# Designing a minibinder for a Paenibacillus DUF1292 domain-containing protein

Target sequence: MTQPNVKVLHDLKDSFGNEIILFDEQGESTAYRILAEFEHESLAYAVIQSKELQKEGEVAIFRIVRNEDGAPELETIEDDDEWETVSELYDEMTVPSDLE

Starting binder sequence: PPPNYRRVELLIVSIEDLPEEVQRKIRRNPGARMVAAALNAGGRRKRVALFKFPNFLLAVIFDENGEPEVYEYEYSSEEEYEEALKEVGRKLQ

Backbone model:
Amino acid sequence: MTQPNVKVLHDLKDSFGNEIILFDEQGESTAYRILAEFEHESLAYAVIQSKELQKEGEVAIFRIVRNEDGAPELETIEDDDEWETVSELYDEMTVPSDLE
Amino acid sequence: PPPNYRRVELLIVSIEDLPEEVQRKIRRNPGARMVAAALNAGGRRKRVALFKFPNFLLAVIFDENGEPEVYEYEYSSEEEYEEALKEVGRKLQ
Repeated sequence: MTQPNVKVLHDLKDSFGNEIILFDEQGESTAYRILAEFEHESLAYAVIQSKELQKEGEVAIFRIVRNEDGAPELETIEDDDEWETVSELYDEMTVPSDLE
Repeated sequence: PPPNYRRVELLIVSIEDLPEEVQRKIRRNPGARMVAAALNAGGRRKRVALFKFPNFLLAVIFDENGEPEVYEYEYSSEEEYEEALKEVGRKLQ
């Protein structure tokens, strides 16, 4: 079902459950659900979704990095090829189970 | 296209660093959990720890000096929860 180069992670889910609240510089808040966490080629990723993104059938994808203290940070993926690759890996993870 | 943030920090706060009243509320409500509050890195924003209880949201907001203030927002619906989040955002300004 999953590709051999993907390892499912639970680090954010273990610490925070399934919800991230993003506050912007204007103080506006957006609630996101964590849909997936996984590692690919030694980089960690989080796939998250707000209600607005869900209505559009879209997701947001971030790289998960750790600072020197070990605290997690979400980093924007500016490389479009990386983003597309990760998006495709996520799509494969959400394919319905095989017929049994 | 990606979101408009370059990097956001997920604040992790040890329970022992919270005001004693908050620590008691968490211990008395085993269903309470910390919610990740992502803040755009590099701003001069107040930091926040969010704790979601079944019927209220508890926010611990640290000012520029690291002094905590505690806010509680009751909610009984998703809409009221979203209103509580807006109130927290206003406090972070």

All structures and binding effects here are computed predictions, untested by experiment.

## 1. A36I and A37W

In the binder's second strand, A36 contacts target F16 and I20 and makes backbone hydrogen bonds with E19 and I21. A37 only grazes target I21 and F23. Does predicted binding go up, go down, or stay flat?

Result: Down. W37 reaches target F23, but I36 keeps only the F16 contact. Extra bulk may disrupt the strand pairing, though either replacement could be responsible.

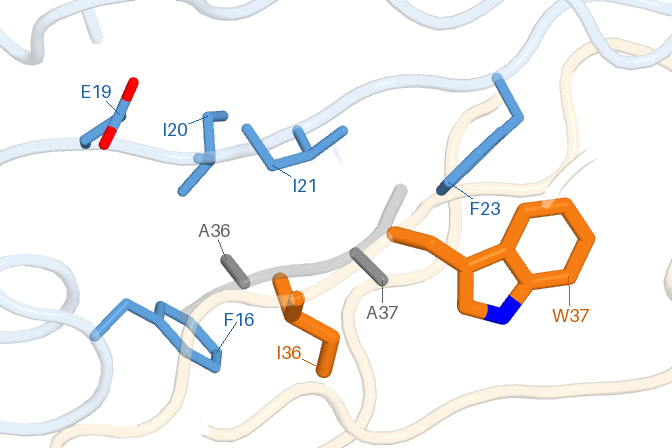
A36I and A37W beside target F16, I20, I21 and F23, with old side chains gray, new ones orange and target residues blue. In every panel, a dashed line is a polar contact in that particular model; the text counts only contacts that most of the models share.

## 2. L85I

L85, in the binder's second helix, rests against target I21. Does isoleucine improve predicted binding?

Result: No, it is neither better nor worse. I85 touches target I21 and F23, so either hydrophobic shape seems to fit. The starting design remains the parent sequence.

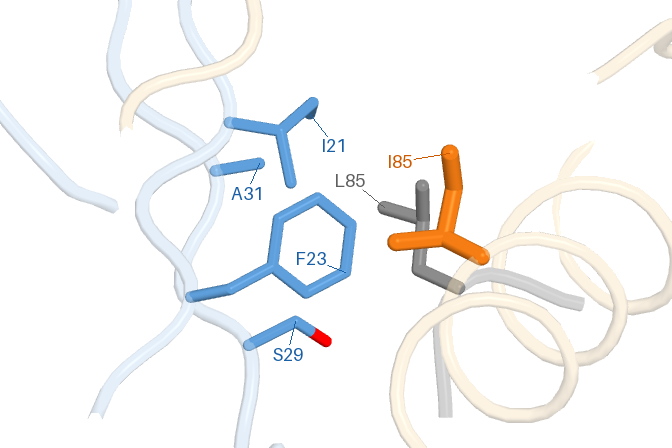
L85I near target I21 and F23.

## 3. V88L

Further along that helix, V88 contacts target F23. Should leucine weaken or strengthen binding?

Result: The prediction is that it weakens it. L88 still touches target F23, but binder L50 no longer does, suggesting that the longer side chain crowds its neighbors.

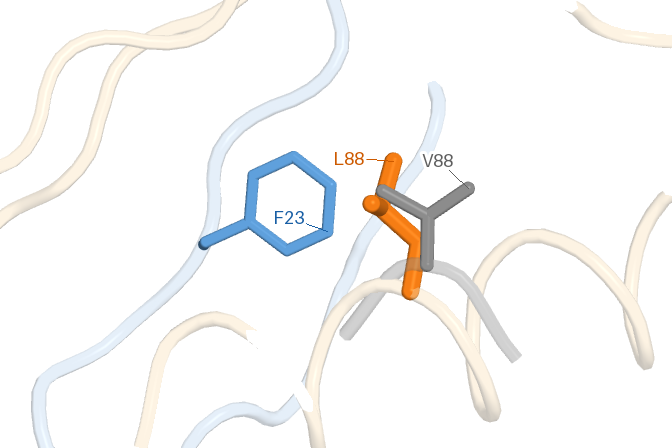
V88L beside target F23.

## 4. M34F and Q93D

Binder loop residue M34 lies against target F16. Terminal Q93 touches target Q26 and G27, hydrogen-bonding to the Q26 backbone. Is this variant a stronger or weaker candidate?

Result: Weaker, the modeling suggests. F34 retains target F16, while D93 loses the hydrogen bond and merely brushes E25 and Q26. Aspartate may suit this acidic loop poorly, but its effect is not isolated.

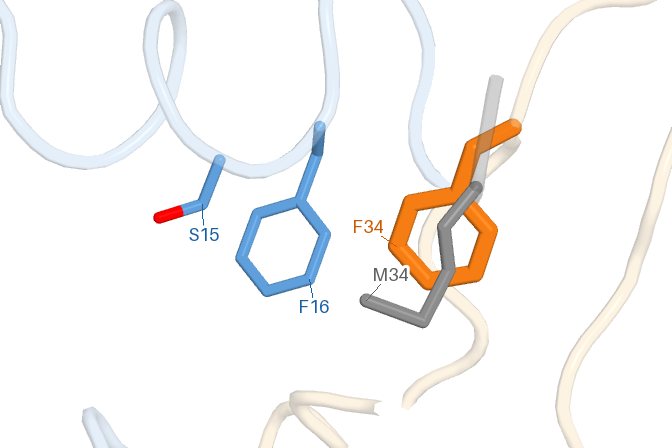
M34F near target S15 and F16.

## 5. A38V and G89R

Binder A38 pairs its backbone with target I21 and F23 and touches L22. Helical G89 hardly reaches target F23 and G27. Are these replacements likely to harm binding?

Result: Yes, harm is predicted. R89 gains a salt bridge to target E28, but V38 has no lasting contact. The lost strand pairing plausibly outweighs the new charge pair.

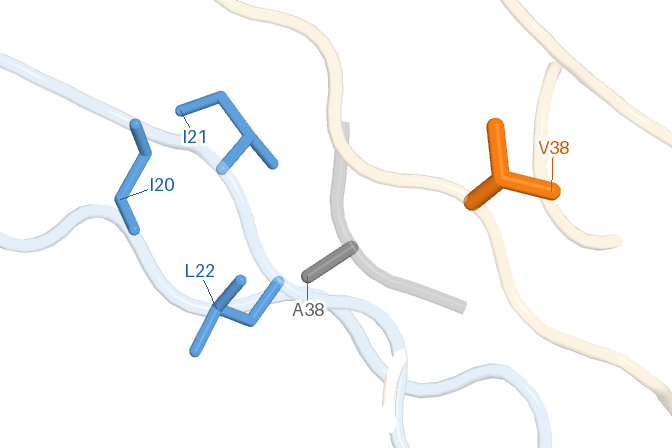
A38V beside target I20, I21 and L22.

## 6. E78Y

E78, in the binder's second helix, forms a salt bridge with target K51. Would this variant bind more weakly than the parent sequence, or more strongly?

Result: Probably neither; predicted binding is roughly equal, and the parent stays. Y78 lies against target K51, and binder E82 also loses its bridge to that lysine. These charge pairs appear replaceable.

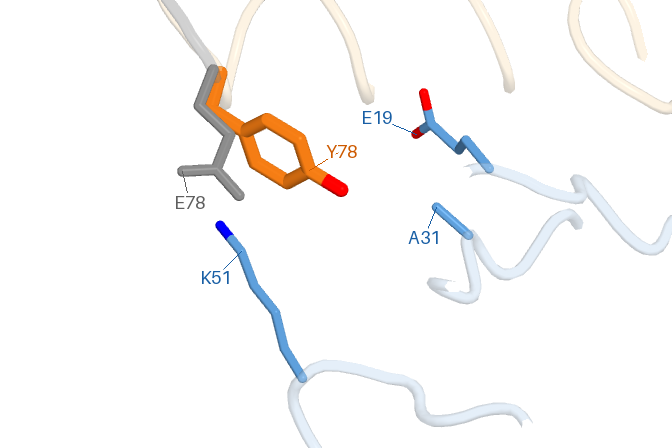
E78Y near target K51.

## 7. A36G

Binder A36 sets its methyl group against target F16 and I20 while its backbone pairs with E19 and I21. With glycine, is predicted binding up, down, or flat?

Result: Up, and this variant becomes the parent sequence. G36 keeps the backbone bonds, and binder L10 now reaches target I20. Removing the methyl may let the surfaces settle together, consistent with the poorer variant containing I36.

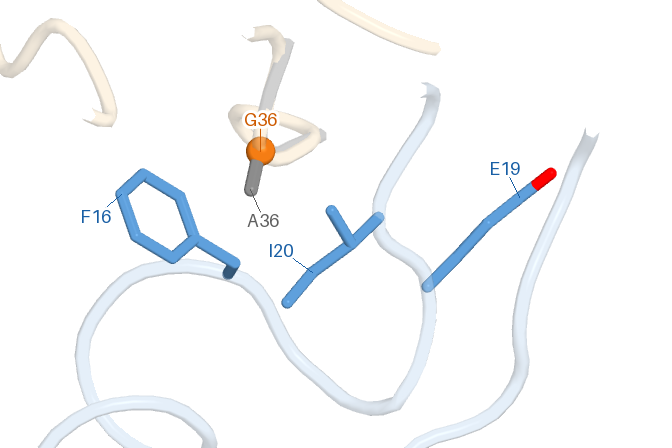
A36G beside target F16, E19 and I20.

## 8. N40A and R44K

Binder strand residue N40 touches target D24 and hydrogen-bonds to E25 and the F23 backbone. Loop residue R44 bonds to the backbone of target D24 and E25. Is this variant an improvement?

Result: No, predicted binding is about level, so neither replacement is kept. A40 retains target F23 and D24, while K44 makes no persistent contact. The lost hydrogen bonds seem dispensable, perhaps because water can replace them.

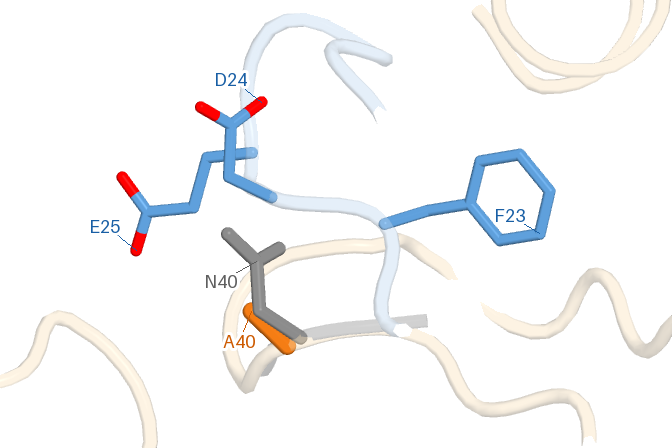
N40A near target F23, D24 and E25.

## 9. K52F and L92S

K52, in the binder's third strand, forms a salt bridge with target E19, and helical L92 contacts target F23. Do these replacements weaken or strengthen binding?

Result: They weaken it greatly in the prediction. F52 only skims target I21, S92 loses contact, and binder G36 and A38 lose backbone bonds. The charge pair, the hydrophobic contact or both may hold the strands together.

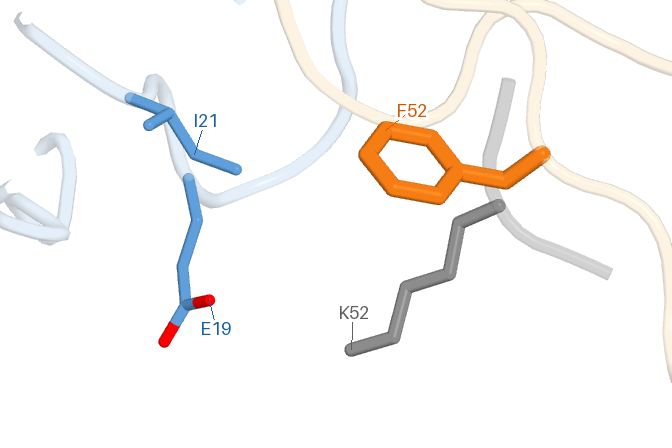
K52F near target E19 and I21.

## 10. R7K and L50T

R7, in the binder's first strand, forms salt bridges with target E73 and E75. Third-strand L50 contacts target I21 and F23. Is this a stronger or weaker candidate?

Result: Much weaker, by prediction. K7 preserves both bridges, whereas the smaller, more polar T50 loses its contacts. Lost hydrophobic packing is the likelier cause, though the replacements are not tested separately.

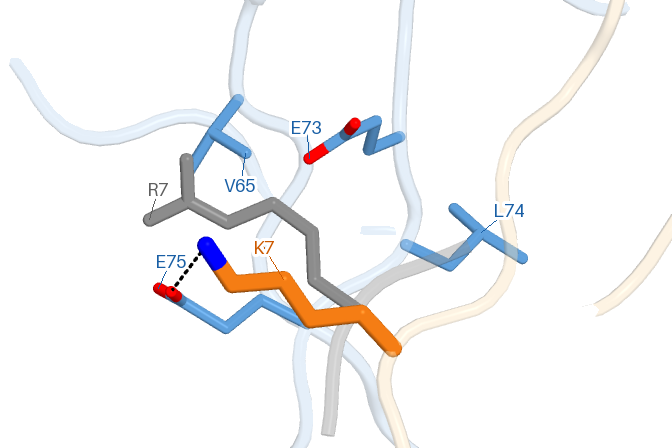
R7K near target E73 and E75.

## 11. V88W

Binder V88 sits on the helix against target F23. Is tryptophan likely to be harmful here?

Result: Yes, the predicted harm is large. W88 still meets target F23, but binder G36 loses its backbone bond to E19. Together with V88L, this suggests little room beyond valine.

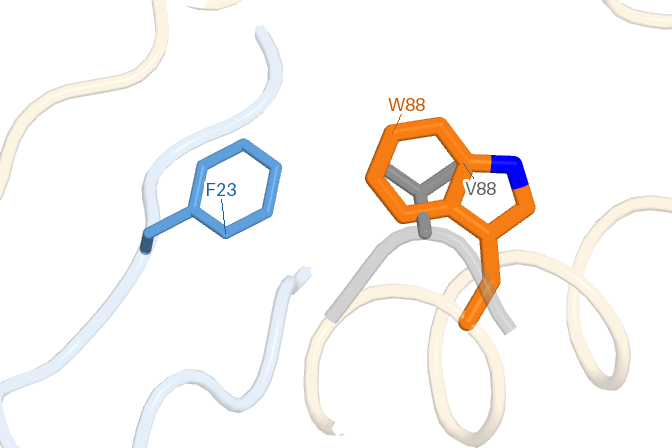
V88W beside target F23, with the old binder laid onto the new pose.

## 12. M34R and G43K

In the binder's loops, M34 touches target F16, while G43 has no regular partner. Would this variant bind more weakly than the parent sequence, or more strongly?

Result: More strongly, the model predicts, and both replacements carry forward. R34 keeps the target F16 contact, and K43 forms a salt bridge with E25. Positive charge plausibly complements this acidic target, though neither replacement can take sole credit.

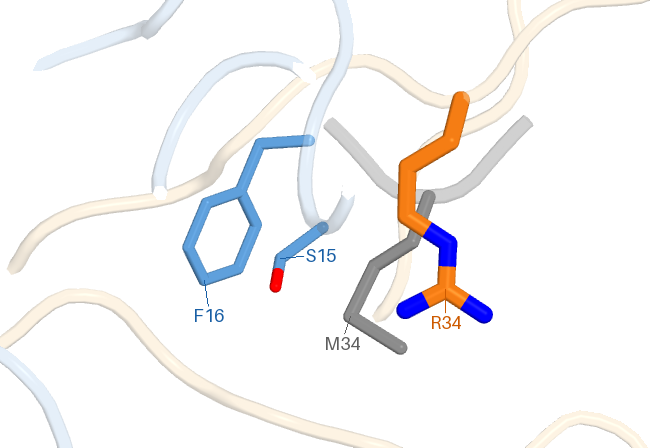
M34R near target S15 and F16.

## 13. L10V and R44F

First-strand binder L10 contacts target L12, F16, I20, P72 and L74. In this parent, binder R44 has no stable contact. Is predicted binding up, down, or flat?

Result: Up, giving a new parent sequence. V10 gives up only target L12, while F44 lies against F23, D24 and E25. Binder L85 and K86 also gain hydrogen bonds with target S29. The added aromatic packing may explain the gain, but valine could contribute.

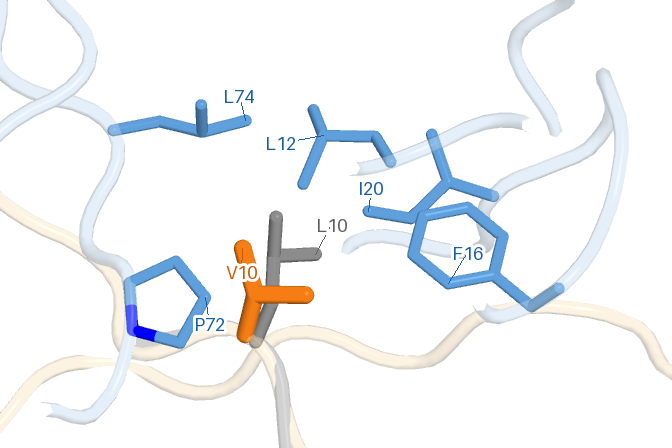
L10V among target L12, F16, I20, P72 and L74.

## 14. A37K and E82D

Binder strand residue A37 lightly brushes target I20, I21 and F23, and helical E82 barely reaches S29 and K51. Does this variant improve binding?

Result: No, a large regression is predicted. No reliable bound arrangement emerges, so contacts cannot explain it. Lysine may fit badly beside hydrophobic residues, or aspartate may destabilize the helix.

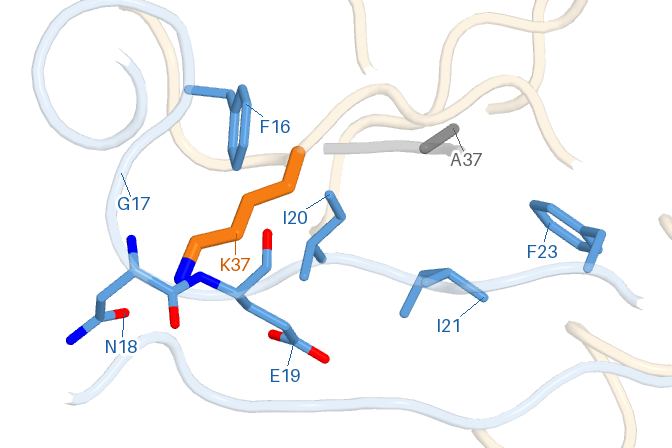
A37K near target I20, I21 and F23, with the variant laid onto the earlier design's pose.

## 15. L39N and L85M

Binder strand residue L39 contacts target F23. Helical L85 touches target I21 and hydrogen-bonds through its backbone to S29. Do these replacements weaken or strengthen binding?

Result: Predicted binding weakens sharply. N39 scarcely touches target L22 and F23, while M85 contacts I21 and A31 without the S29 bond. Polar asparagine probably covers F23 poorly, although methionine may share the blame.

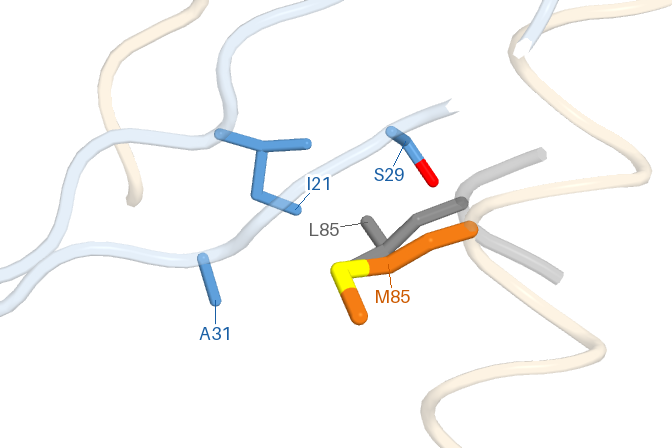
L85M near target I21, S29 and A31.

## 16. R7Q and L39Y

Binder R7 forms salt bridges with target E73 and E75, and binder L39 rests on target F23. Is this variant a stronger or weaker candidate?

Result: Far weaker, it seems from the model. Q7 still touches both glutamates but forms no salt bridge. Y39 retains target F23, while binder K52 loses its bridge to E19. Lost charge, added bulk or both could be responsible.

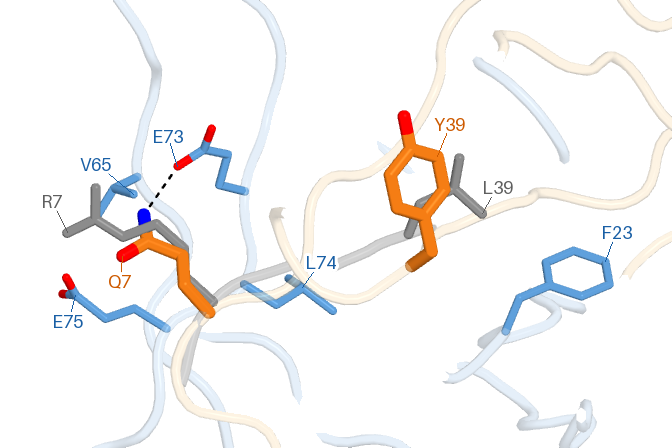
R7Q and L39Y near target F23, E73 and E75.

## What the predictions favor

The best design is variant 13, which carries L10V, M34R, A36G, G43K and R44F and is predicted to bind far better than the start.

Final binder sequence: PPPNYRRVEVLIVSIEDLPEEVQRKIRRNPGARRVGAALNAGKFRKRVALFKFPNFLLAVIFDENGEPEVYEYEYSSEEEYEEALKEVGRKLQ

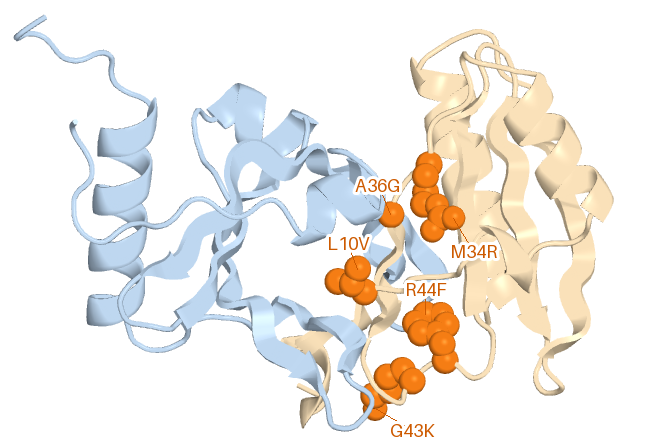
The final complex, with the target pale blue, the binder pale orange and side chains that differ from the start as orange spheres.

The predictions favor backbone pairing along two stretches: binder R6, V8 and V10 with target T76, L74 and P72, and binder G36 and A38 with target E19, I21 and F23. Glycine is preferred at binder position 36, and the alanines at 37 and 38 are best left small.

Hydrophobic side chains carry much of the modeled interface. Binder L39, F44, L50, V88 and L92 surround target F23, while L50 and L85 cover I21, and V10 and I12 meet F16 and P72. Positive side chains suit the target's acids, with binder R7 facing E73 and E75 and K52 facing E19. R34 and K43 help as a pair, although the K43 salt bridge does not persist in the final model.

Binder positions 78 and 85 tolerate the single replacements tried. The predictions argue against enlarging position 88 and, less certainly because these replacements come in pairs, against making 39, 50 or 92 polar or removing the charge at 7 or 52.